Q: The target is the bacterial small ribosomal subunit protein uS17, and the binder is a nanobody. Both are numbered sequentially along the chain shown, so the nanobody's numbers follow no antibody scheme.
Target sequence: MTDKIRTVQGRVISDKMDKSFTIAIERKVKHPLLGKFIRRTTKLHVHDENNEARLGDWVEIKECRPVSKTKSWTLVRVVEKATIA
Starting nanobody: QVQLQESGGGLVQPGGSLRLSCAASGSTDGIITMGWYRQAPGKQREQVATINTVGYTEYADSVKGRFTISRDNAKNTVYLQMNSLKPEDTAVYYCNAIWTSGDDDFWRSWGQGTQVTVSS

Folding the sequences together gives this model.
């Protein structure tokens, strides 16, 4: 049973822009030669109308244009706030 | 393209413990999050616990303090340690994985489920 989903979580890695931020979604991939896991990262640009997310936060985002060729993402909620850096 | 196989379910008395396992196979390179959901008869499937690739966890309020999710990245396996089990925990427990093939589409795959029954 496999379904396409439009909501994902990731860590905020940039919050320099007004009403938007960038998240990283990390996965671990086995290195074909070394046999150990390495990180791969997908970066997404996310609209944040109320500037709720901060650098380092763990957030949930959703796809907001299901018929568009270019996918857009918007903030659903802050799942866990970052520890004060 | 991600297949999930649960194990570890069974019958246990109230107050007892069980450990569920879920092994992922297939195109596991894209797995972002794995977790456990459960469904009791006549109820909607509910989230129990999730863990992502960097170790962040999220638990349902009803299981906080009793259940612990962990994972072994080398084996693409997650575990759910269930302690202090109650009759209300009786359900079919489903493993799930969120994954991508790198094309900005995200997918959720489900296992077949394993029955947990907590009964005197």
């Amino acid at each position: 049973m496999t379904d396409k989903i439009r909501t994902v979580q990731g860590r905020v890695i940039s919050d320099k822009m007004d009403k938007s931020f960038t998240i990283a979604i990390e996965r671990k991939v086995k290195h074909p030669l070394l046999g150990k896991f390495i990180r791969r990262t997908t970066k997404l640009h996310v609209h944040d109308e109320n500037n709720e997310a901060r650098l380092g936060d763990w957030v949930e985002i959703k796809e907001c244009r299901p018929v568009s060729k270019t996918k857009s993402w918007t903030l659903v909620r802050v799942v866990e706030k970052a520890t004060i850096a | 393209q991600v297949q999930l196989q649960e194990s570890g379910g069974g019958l246990v008395q109230p107050g007892g413990s069980l450990r569920l396992s879920c092994a992922a196979s297939g195109s596991t390179d894209g797995i972002i999050t794995m977790g456990w959901y459960r469904q009791a008869p006549g109820k909607q499937r509910e989230q129990v616990a999730t863990i992502n690739t960097v170790g962040y966890t999220e638990y349902a309020d009803s299981v906080k303090g009793r259940f612990t999710i962990s994972r072994d990245n080398a084996k693409n396996t997650v575990y759910l340690q269930m302690n202090s089990l109650k009759p209300e925990d009786t359900a079919v427990y489903y493993c799930n994985a969120i994954w991508t093939s790198g094309d900005d589409d995200f997918w959720r795959s489900w296992g077949q489920g394993t029955q947990v029954t907590v009964s005197s």
Structures and effects alike are computed, with each effect judged from the modelled binding interface; none is measured. The first variant carries W99Y and R108N, both in CDR3. In the starting design, W99 lightly touches the target's T2, and the backbone of R108 hydrogen-bonds with the backbone of the target's D3. What happens?

A: Predicted affinity decreases, so the starting design stays as the current lead. Neither Y99 nor N108 is placed with confidence, so no new contacts can be read. R108N also removes a positive charge close to the acidic D3, which may contribute, but the two mutations are not separated here.

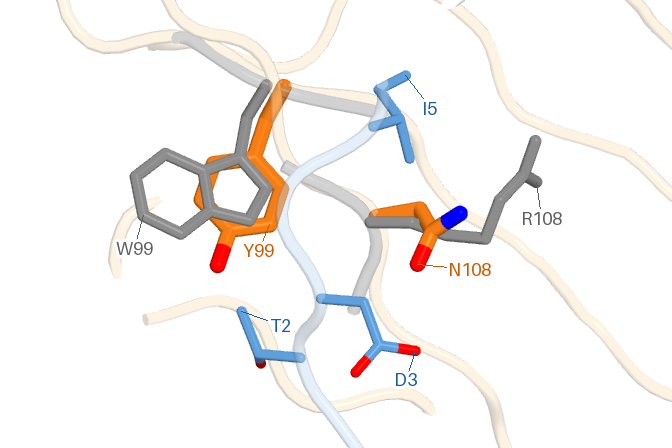
W99Y and R108N near the target's T2, D3 and I5, with the old side chains in gray, the new ones in orange and the target's residues in blue. In every panel, a dashed line is a polar contact in that particular model; the text counts only contacts that most of the models share.

Q: The next variant pairs I32V in CDR1 with D104Q in CDR3. I32 rests against the target's I25, while D104 uses its backbone to hydrogen-bond to the target's K71. What do these changes do?

A: Predicted affinity is essentially unchanged, and the current lead is kept. V32 still rests against I25, as expected of a slightly smaller side chain that is just as greasy. Q104 loses the hydrogen bond to K71 but lies against the target's L44 instead. One contact replacing another may be why the balance barely moves.

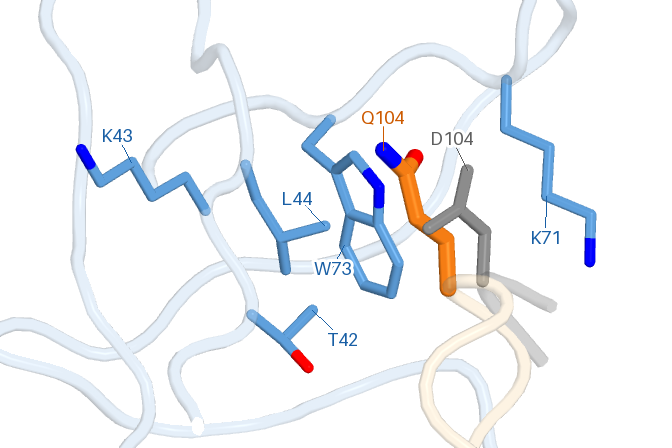
D104Q near the target's T42, K43, L44, K71 and W73.

Q: Now three mutations together: I31Q in CDR1, with I98W and T100E in CDR3. I98 sits against the target's I5, while I31 and T100 each make only slight contact with the target's R27. How does this variant fare?

A: It is predicted to bind far more weakly, and the current lead does not change. None of the three new side chains has a reliable position in the model. Tryptophan is much bulkier than isoleucine, so W98 may not fit where I98 meets I5. That is an inference, and the variant cannot show which mutation does the damage.

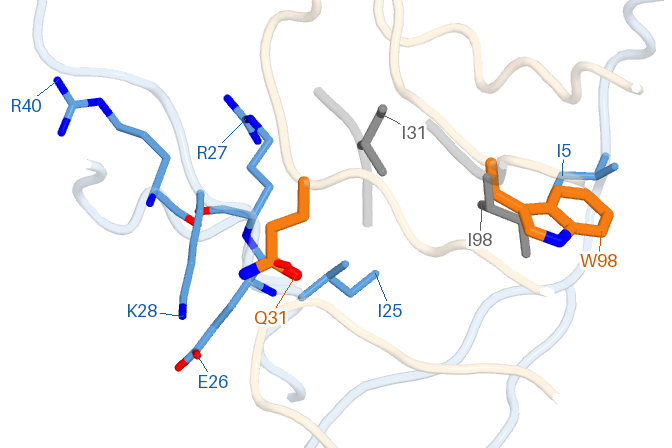
I98W and I31Q near the target's I5, I25, E26, R27, K28 and R40, with the variant laid onto the earlier design's pose.

Q: What about I32P in CDR1 with T53I and Y56W in CDR2? I32 covers the target's I25. The side chain of T53 hydrogen-bonds to the backbone of the target's E26 and also touches E26 and R27. Y56 lies against the target's W58.

A: This combination is predicted to destabilize the complex, so the starting design remains the current lead. The model gives no dependable placement for P32, I53 or W56. One plausible factor is that isoleucine's side chain cannot hydrogen-bond, so I53 cannot replace the bond that T53 makes to E26. The shares of the other two mutations remain unknown.

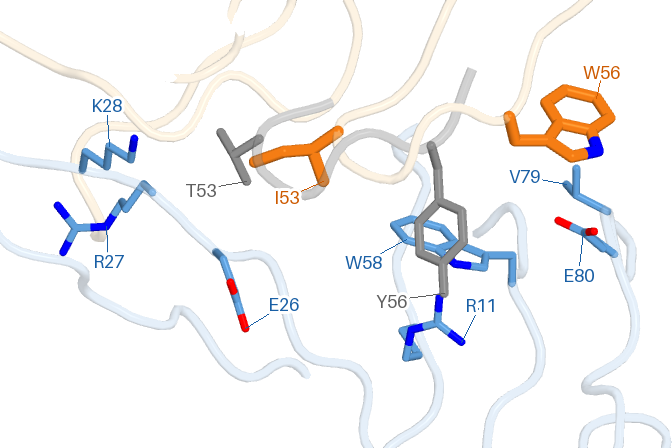
Y56W and T53I near the target's R11, E26, R27, K28, W58, V79 and E80.

Q: Position 32 comes up again, this time as I32N, together with I98F in CDR3. The original isoleucines touch the target's I25 and I5 respectively. What is the effect?

A: Predicted affinity drops sharply, and the current lead stays in place. Neither N32 nor F98 settles into a trustworthy pose. Asparagine is polar, so it is a poor substitute for isoleucine against the greasy I25, whereas the valine tried earlier keeps that contact. Still, I98F changes at the same time, and the loss cannot be assigned to either mutation.

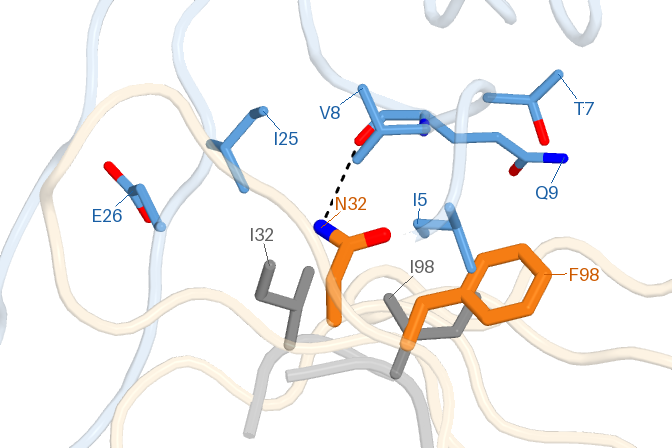
I32N and I98F near the target's I5, T7, V8, Q9, I25 and E26.

Q: Consider T53D in CDR2 with S109Y in CDR3. T53 bonds through its side chain to the backbone of the target's E26, and S109 hydrogen-bonds to the target's T2. Does this pair alter binding?

A: Hardly: predicted affinity stays about level, and the mutations are not carried forward. D53 can still hydrogen-bond, now to the backbone of the target's K28, and it keeps touching R27. Y109 gives up the hydrogen bond to T2 but lies against that residue. Elsewhere, I32 gains contact with R27, and E58 gains a hydrogen bond to the target's Q9. Retained or replaced contacts at both sites fit the flat result.

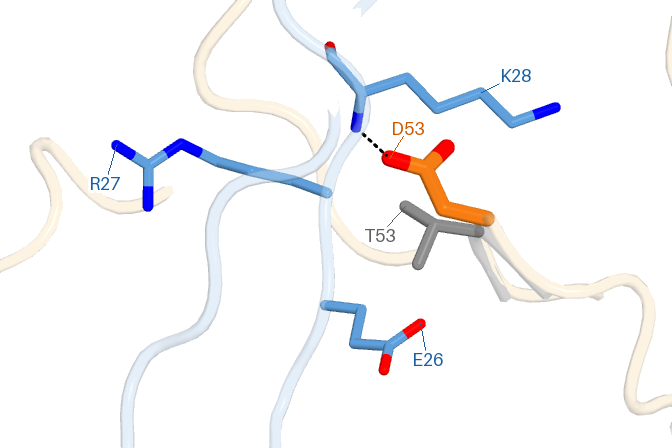
T53D near the target's E26, R27 and K28.

Q: The next variant has T100I and D104N, both in CDR3. T100 only grazes the target's R27, and the backbone of D104 hydrogen-bonds to the target's K71. How do they do?

A: Predicted affinity increases, and this variant becomes the current lead, carrying I100 and N104 forward. I100 now lies against both R27 and T42 of the target, probably because its side chain is larger and greasier than threonine's. N104 keeps the backbone hydrogen bond to K71, and D29 in CDR1 gains one to R27. The pair is tested together, so neither mutation can claim the gain.

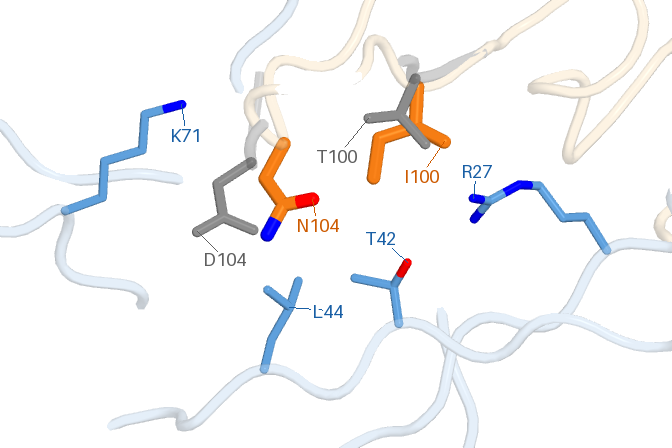
D104N and T100I near the target's R27, T42, L44 and K71.

Q: From that lead, take Y56I in CDR2 with I100E and F106Y in CDR3. Y56 touches the target's W58 and E80, and I100 touches R27 and T42. F106 reaches the target's I5, V8, I25, L44 and W73, with a backbone-to-backbone hydrogen bond to I5. What changes?

A: Overall, the predicted strength of binding is about the same, so the current lead is retained. I56 keeps W58 but loses E80. E100 forms a salt bridge with R27, as opposite charges allow, and a hydrogen bond to T42. Y106 keeps its aromatic ring, the bond to I5 and every side-chain contact except L44. D29 loses its hydrogen bond to R27, so gains and losses appear to offset one another.

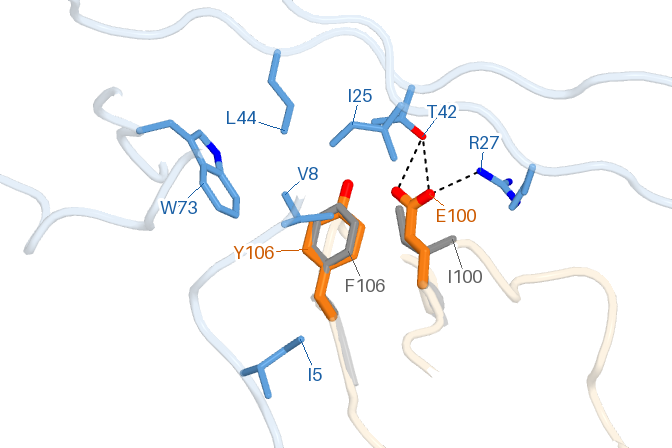
F106Y and I100E near the target's I5, V8, I25, R27, T42, L44 and W73.

Q: What do G30R in CDR1 and W107V in CDR3 do? G30 makes slight contact with the target's R27, while W107 covers the target's T2, D3 and K4.

A: They are predicted to make binding weaker, and the current lead stands. V107 still touches T2 and K4 but no longer D3, as might be expected of a much smaller side chain. R30 makes no more of R27 than glycine does, and I100 loses T42. There are gains too: T53 hydrogen-bonds to the backbone of K28, N73 touches the target's F37, and W110 hydrogen-bonds to D3. In the prediction, these do not make up the difference.

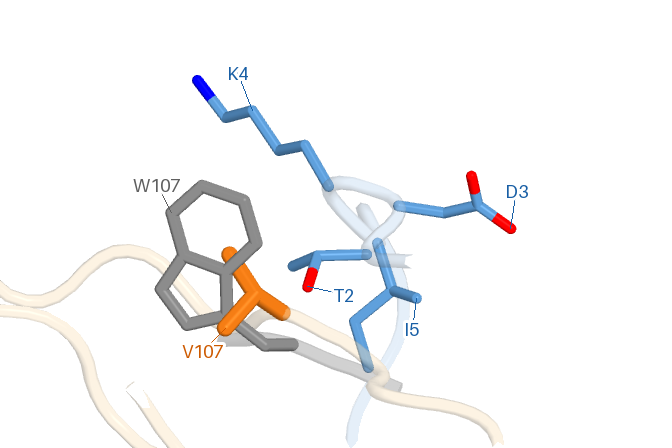
W107V near the target's T2, D3, K4 and I5.

Q: Next come I100T, which restores the original residue, and N104H. In the current lead, I100 touches the target's R27 and T42, and the backbone of N104 bonds to K71. Where does that leave the design?

A: Roughly level with the current lead, which is kept. T100 still touches R27 but not T42, consistent with its smaller side chain. H104 swaps the hydrogen bond to K71 for contact with the target's L44. Isoleucine at 100 therefore looks compatible rather than proven essential, since threonine gives a similar prediction when histidine is at 104.

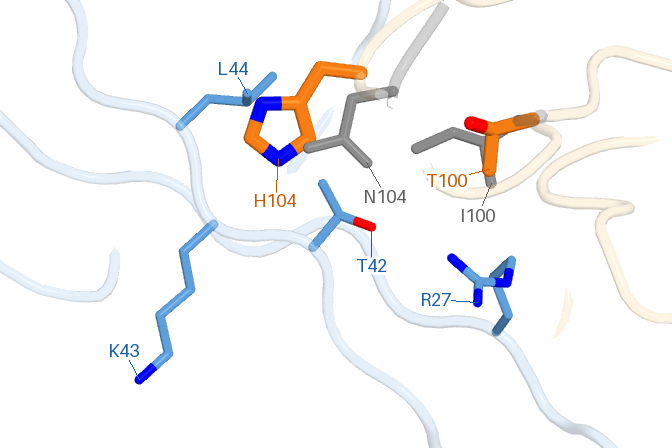
N104H and I100T near the target's R27, T42, K43 and L44.

Q: Now D105Q and W107K, again in CDR3. D105 forms salt bridges with the target's K4 and K71, and W107 covers T2, D3 and K4. What is the outcome?

A: Predicted affinity falls steeply, leaving the current lead untouched. Neither new side chain is modelled with confidence. W107K exchanges a broad aromatic surface for a positive charge beside the target's own K4, where like charges should repel. That is a likely contributor, but D105Q changes the charge here as well, and the two are not separated.

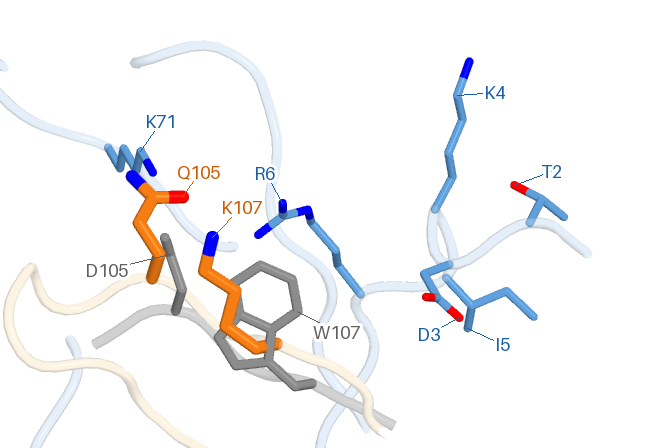
W107K and D105Q near the target's T2, D3, K4, I5, R6 and K71.

Q: Consider G30A and T33R in CDR1 with Y56F in CDR2. G30 barely meets the target's R27, T33 has no steady contact with the target, and Y56 lies against W58 and E80. What do they do together?

A: The variant is predicted to bind more tightly and becomes the current lead, with A30, R33 and F56 all kept. R33 now reaches the target's Q9, helped perhaps by a much longer side chain than threonine's. F56 retains W58 and E80 and adds V79, while A30 does no more than G30 did. E58 also gains a hydrogen bond to Q9, and R108 touches I5. The improvement belongs to the set, not to any one mutation.

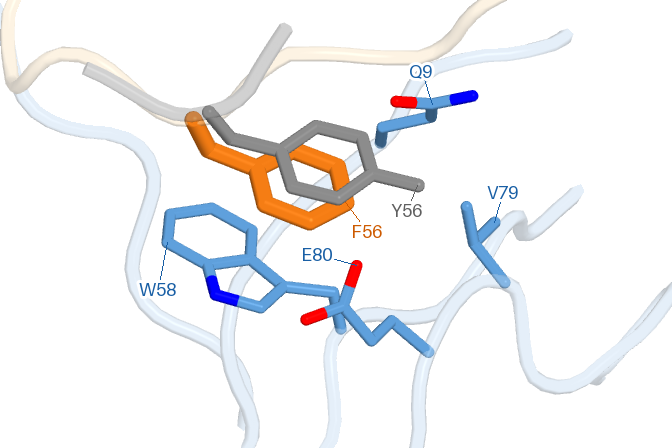
Y56F near the target's Q9, W58, V79 and E80.

Q: What about V54Y in CDR2 with F106T in CDR3? V54 sits on the target's W58, and F106 fills a greasy patch formed by I5, V8, I25, L44 and W73.

A: This pair is predicted to destabilize the complex severely, so the current lead holds. Y54 and T106 both lack a reliable pose. Threonine is small and partly polar, a weak replacement for phenylalanine among those residues. V54Y may also contribute, and the variant cannot tell them apart.

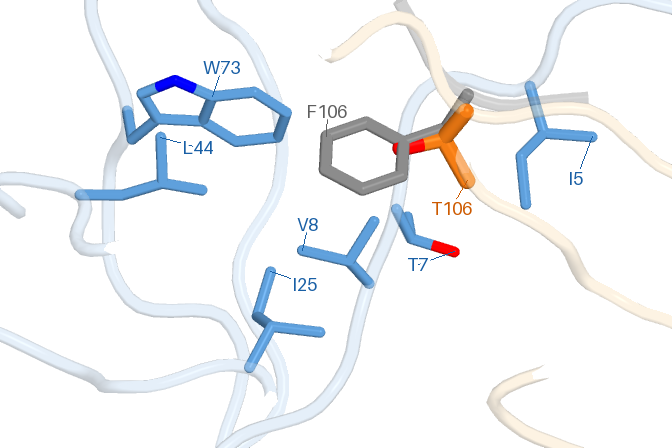
F106T near the target's I5, T7, V8, I25, L44 and W73.

Q: Position 106 changes again, to methionine, alongside R33Q in CDR1 and I100L in CDR3. R33 touches the target's Q9, and I100 touches R27 and T42. Is methionine's greasy side chain enough?

A: Not in this combination: predicted affinity is far lower, and the current lead is unchanged. No confident contacts can be assigned to Q33, L100 or M106. Methionine is greasy but has no aromatic ring, which may matter in a patch that includes the target's W73. With three mutations at once, that remains a suggestion.

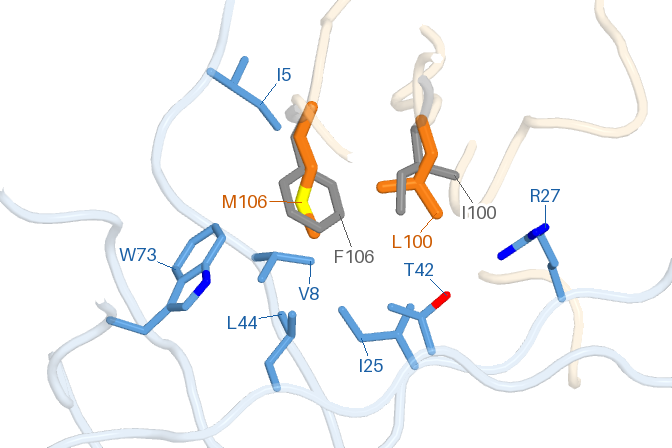
F106M and I100L near the target's I5, V8, I25, R27, T42, L44 and W73.

Q: Now E58Q in CDR2 and D103Y in CDR3. E58 hydrogen-bonds to the target's Q9, forms a salt bridge with R77 and touches V79. The backbone of D103 hydrogen-bonds to K71. What follows?

A: Predicted affinity is higher, and Q58 and Y103 pass into the new current lead. The contacts do not explain why. Q58 keeps Q9 and V79 but, being uncharged, loses the salt bridge with R77. Y103 merely brushes K71, and D29 loses its hydrogen bond to R27. The one listed gain is contact between V54 and the target's E26, which seems a thin basis for the improvement.

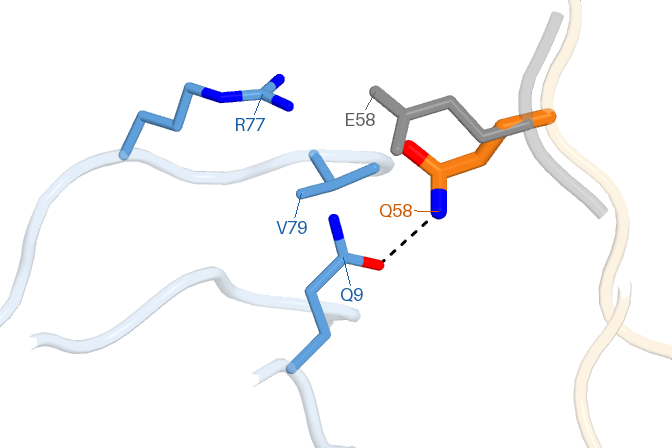
E58Q near the target's Q9, R77 and V79.

Q: Next, D105E and F106I, neighbours in CDR3. D105 has salt bridges to the target's K4 and K71, and F106 sits in the greasy patch. How does this variant compare?

A: Predicted affinity is lower, so the current lead stays. E105 keeps its negative charge and the salt bridge with K4, but not the one with K71. I106 keeps the backbone bond to I5 and touches I5 and V8, yet loses I25, L44 and W73, plausibly because it is smaller than phenylalanine. N104 also loses its contacts with L44 and K71. R108 gains a salt bridge with D3, without rescuing the prediction.

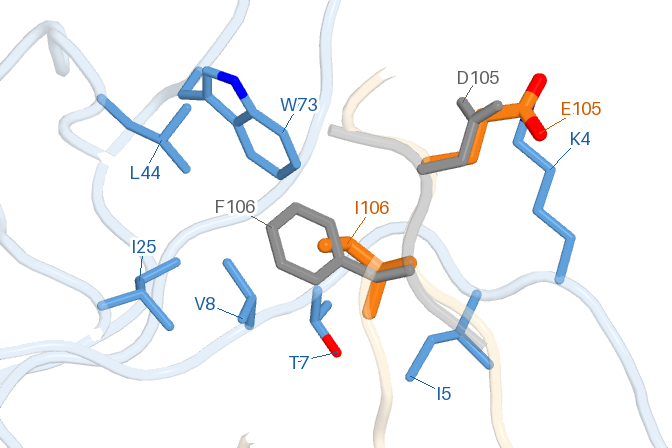
F106I and D105E near the target's K4, I5, T7, V8, I25, L44 and W73.

Q: What do I100V, D105V and S109D do, all in CDR3? I100 touches the target's R27 and T42, D105 pairs with K4 and K71, and S109 hydrogen-bonds to T2.

A: The computed result is near parity, and the current lead is kept. V100 retains R27 but not T42. V105 still touches K4 but, without a charge, cannot form salt bridges. D109 hydrogen-bonds to both the side chain and the backbone of T2, and D29 regains its bond to R27. Against that, N104 loses its bond to K71, R108 its contact with I5, and W110 its backbone bond to M1. The new bonds may offset the lost ones.

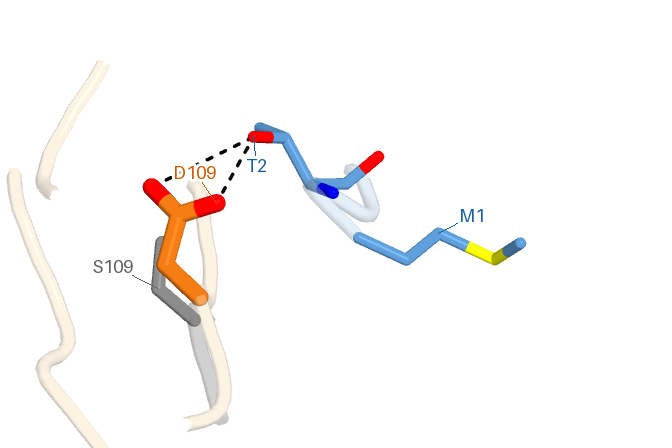
S109D near the target's M1 and T2.

Q: Then there is F56M in CDR2 with I100K and F106I in CDR3. F56 covers the target's W58, V79 and E80, I100 touches R27 and T42, and F106 fills its greasy patch. What is predicted?

A: A large loss of affinity, with no change to the current lead. M56, K100 and I106 all lack a dependable placement. Lysine at 100 brings a positive charge towards the target's R27, which is probably unfavourable. Two aromatic rings disappear in the same variant, so the cause stays open.

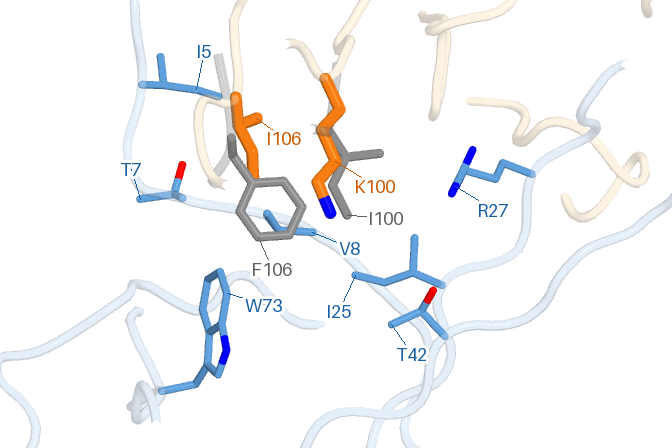
F106I and I100K near the target's I5, T7, V8, I25, R27, T42 and W73.

Q: And N104Q with F106I? N104 touches the target's L44 and bonds through its backbone to K71, while F106 is as before.

A: Predicted affinity again falls a long way, and the current lead survives. Neither Q104 nor I106 is positioned with confidence. Isoleucine's smaller, non-aromatic side chain may fill the patch around W73 poorly. Glutamine at 104 is neutral beside I32V in the original design, but that does not clear it in this setting.

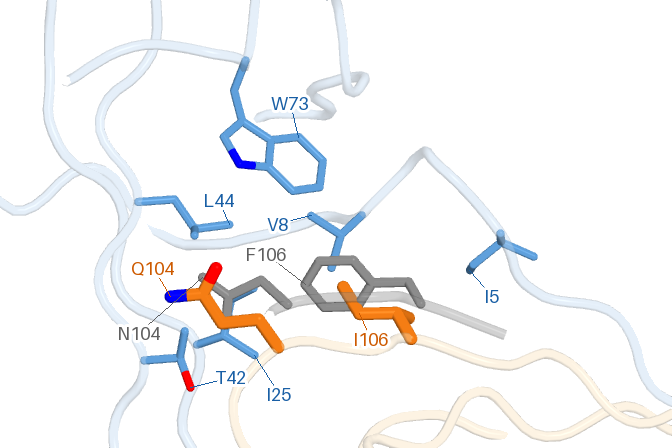
F106I and N104Q near the target's I5, V8, I25, T42, L44 and W73.

Q: With every variant covered, which design is best overall?

A: The one that takes up E58Q and D103Y. It carries G30A, T33R, Y56F, E58Q, T100I, D103Y and D104N relative to the start, and its predicted affinity is far higher, though confidence in its modelled interface is only moderate.
Best design: QVQLQESGGGLVQPGGSLRLSCAASGSTDAIIRMGWYRQAPGKQREQVATINTVGFTQYADSVKGRFTISRDNAKNTVYLQMNSLKPEDTAVYYCNAIWISGYNDFWRSWGQGTQVTVSS

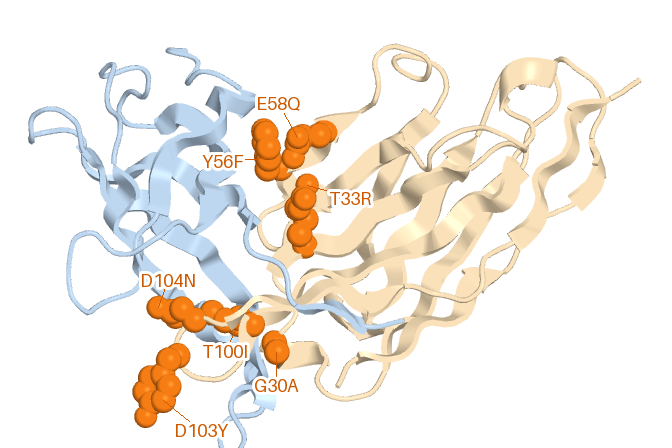
The whole complex, with the target in pale blue, the nanobody in pale orange and the side chains that differ from the start as orange spheres.

Q: What does this target want from a binder?

A: The predictions favor a greasy, aromatic anchor at 106, set among the target's I5, V8, I25, L44 and W73. Phenylalanine is in every lead, and tyrosine is tolerated. Threonine, methionine and isoleucine appear only in variants that lose affinity, though always with other mutations.

Around that anchor, I32 suits the target's I25, and valine can stand in, while asparagine and proline occur only in weaker variants. I98 meets I5, and both variants with a larger aromatic there fare badly. W107 covers T2, D3 and K4; valine and lysine each coincide with a loss. At 56, an aromatic ring suits W58, with phenylalanine in the best design, but isoleucine is tolerated once and tryptophan appears in a losing combination. None of these effects is isolated.

The polar edge is more forgiving. Position 53 favors a side chain that can hydrogen-bond to the target's backbone near E26 and K28, as threonine and aspartate do. D105 pairs with K4 and K71, yet valine is tolerated alongside S109D, so the charge is useful rather than proven essential. Position 109 accepts serine, tyrosine or aspartate beside T2. Position 100 accepts isoleucine, threonine, valine or glutamate in some settings, while lysine near R27 looks risky. R33 and Q58 both reach Q9 in the best design, though their separate value is unknown.

The main things to avoid, then, are shrinking the anchor at 106, crowding I98 and placing extra positive charge beside K4 or R27. Single mutations at these positions would be the clearest way to test those inferences.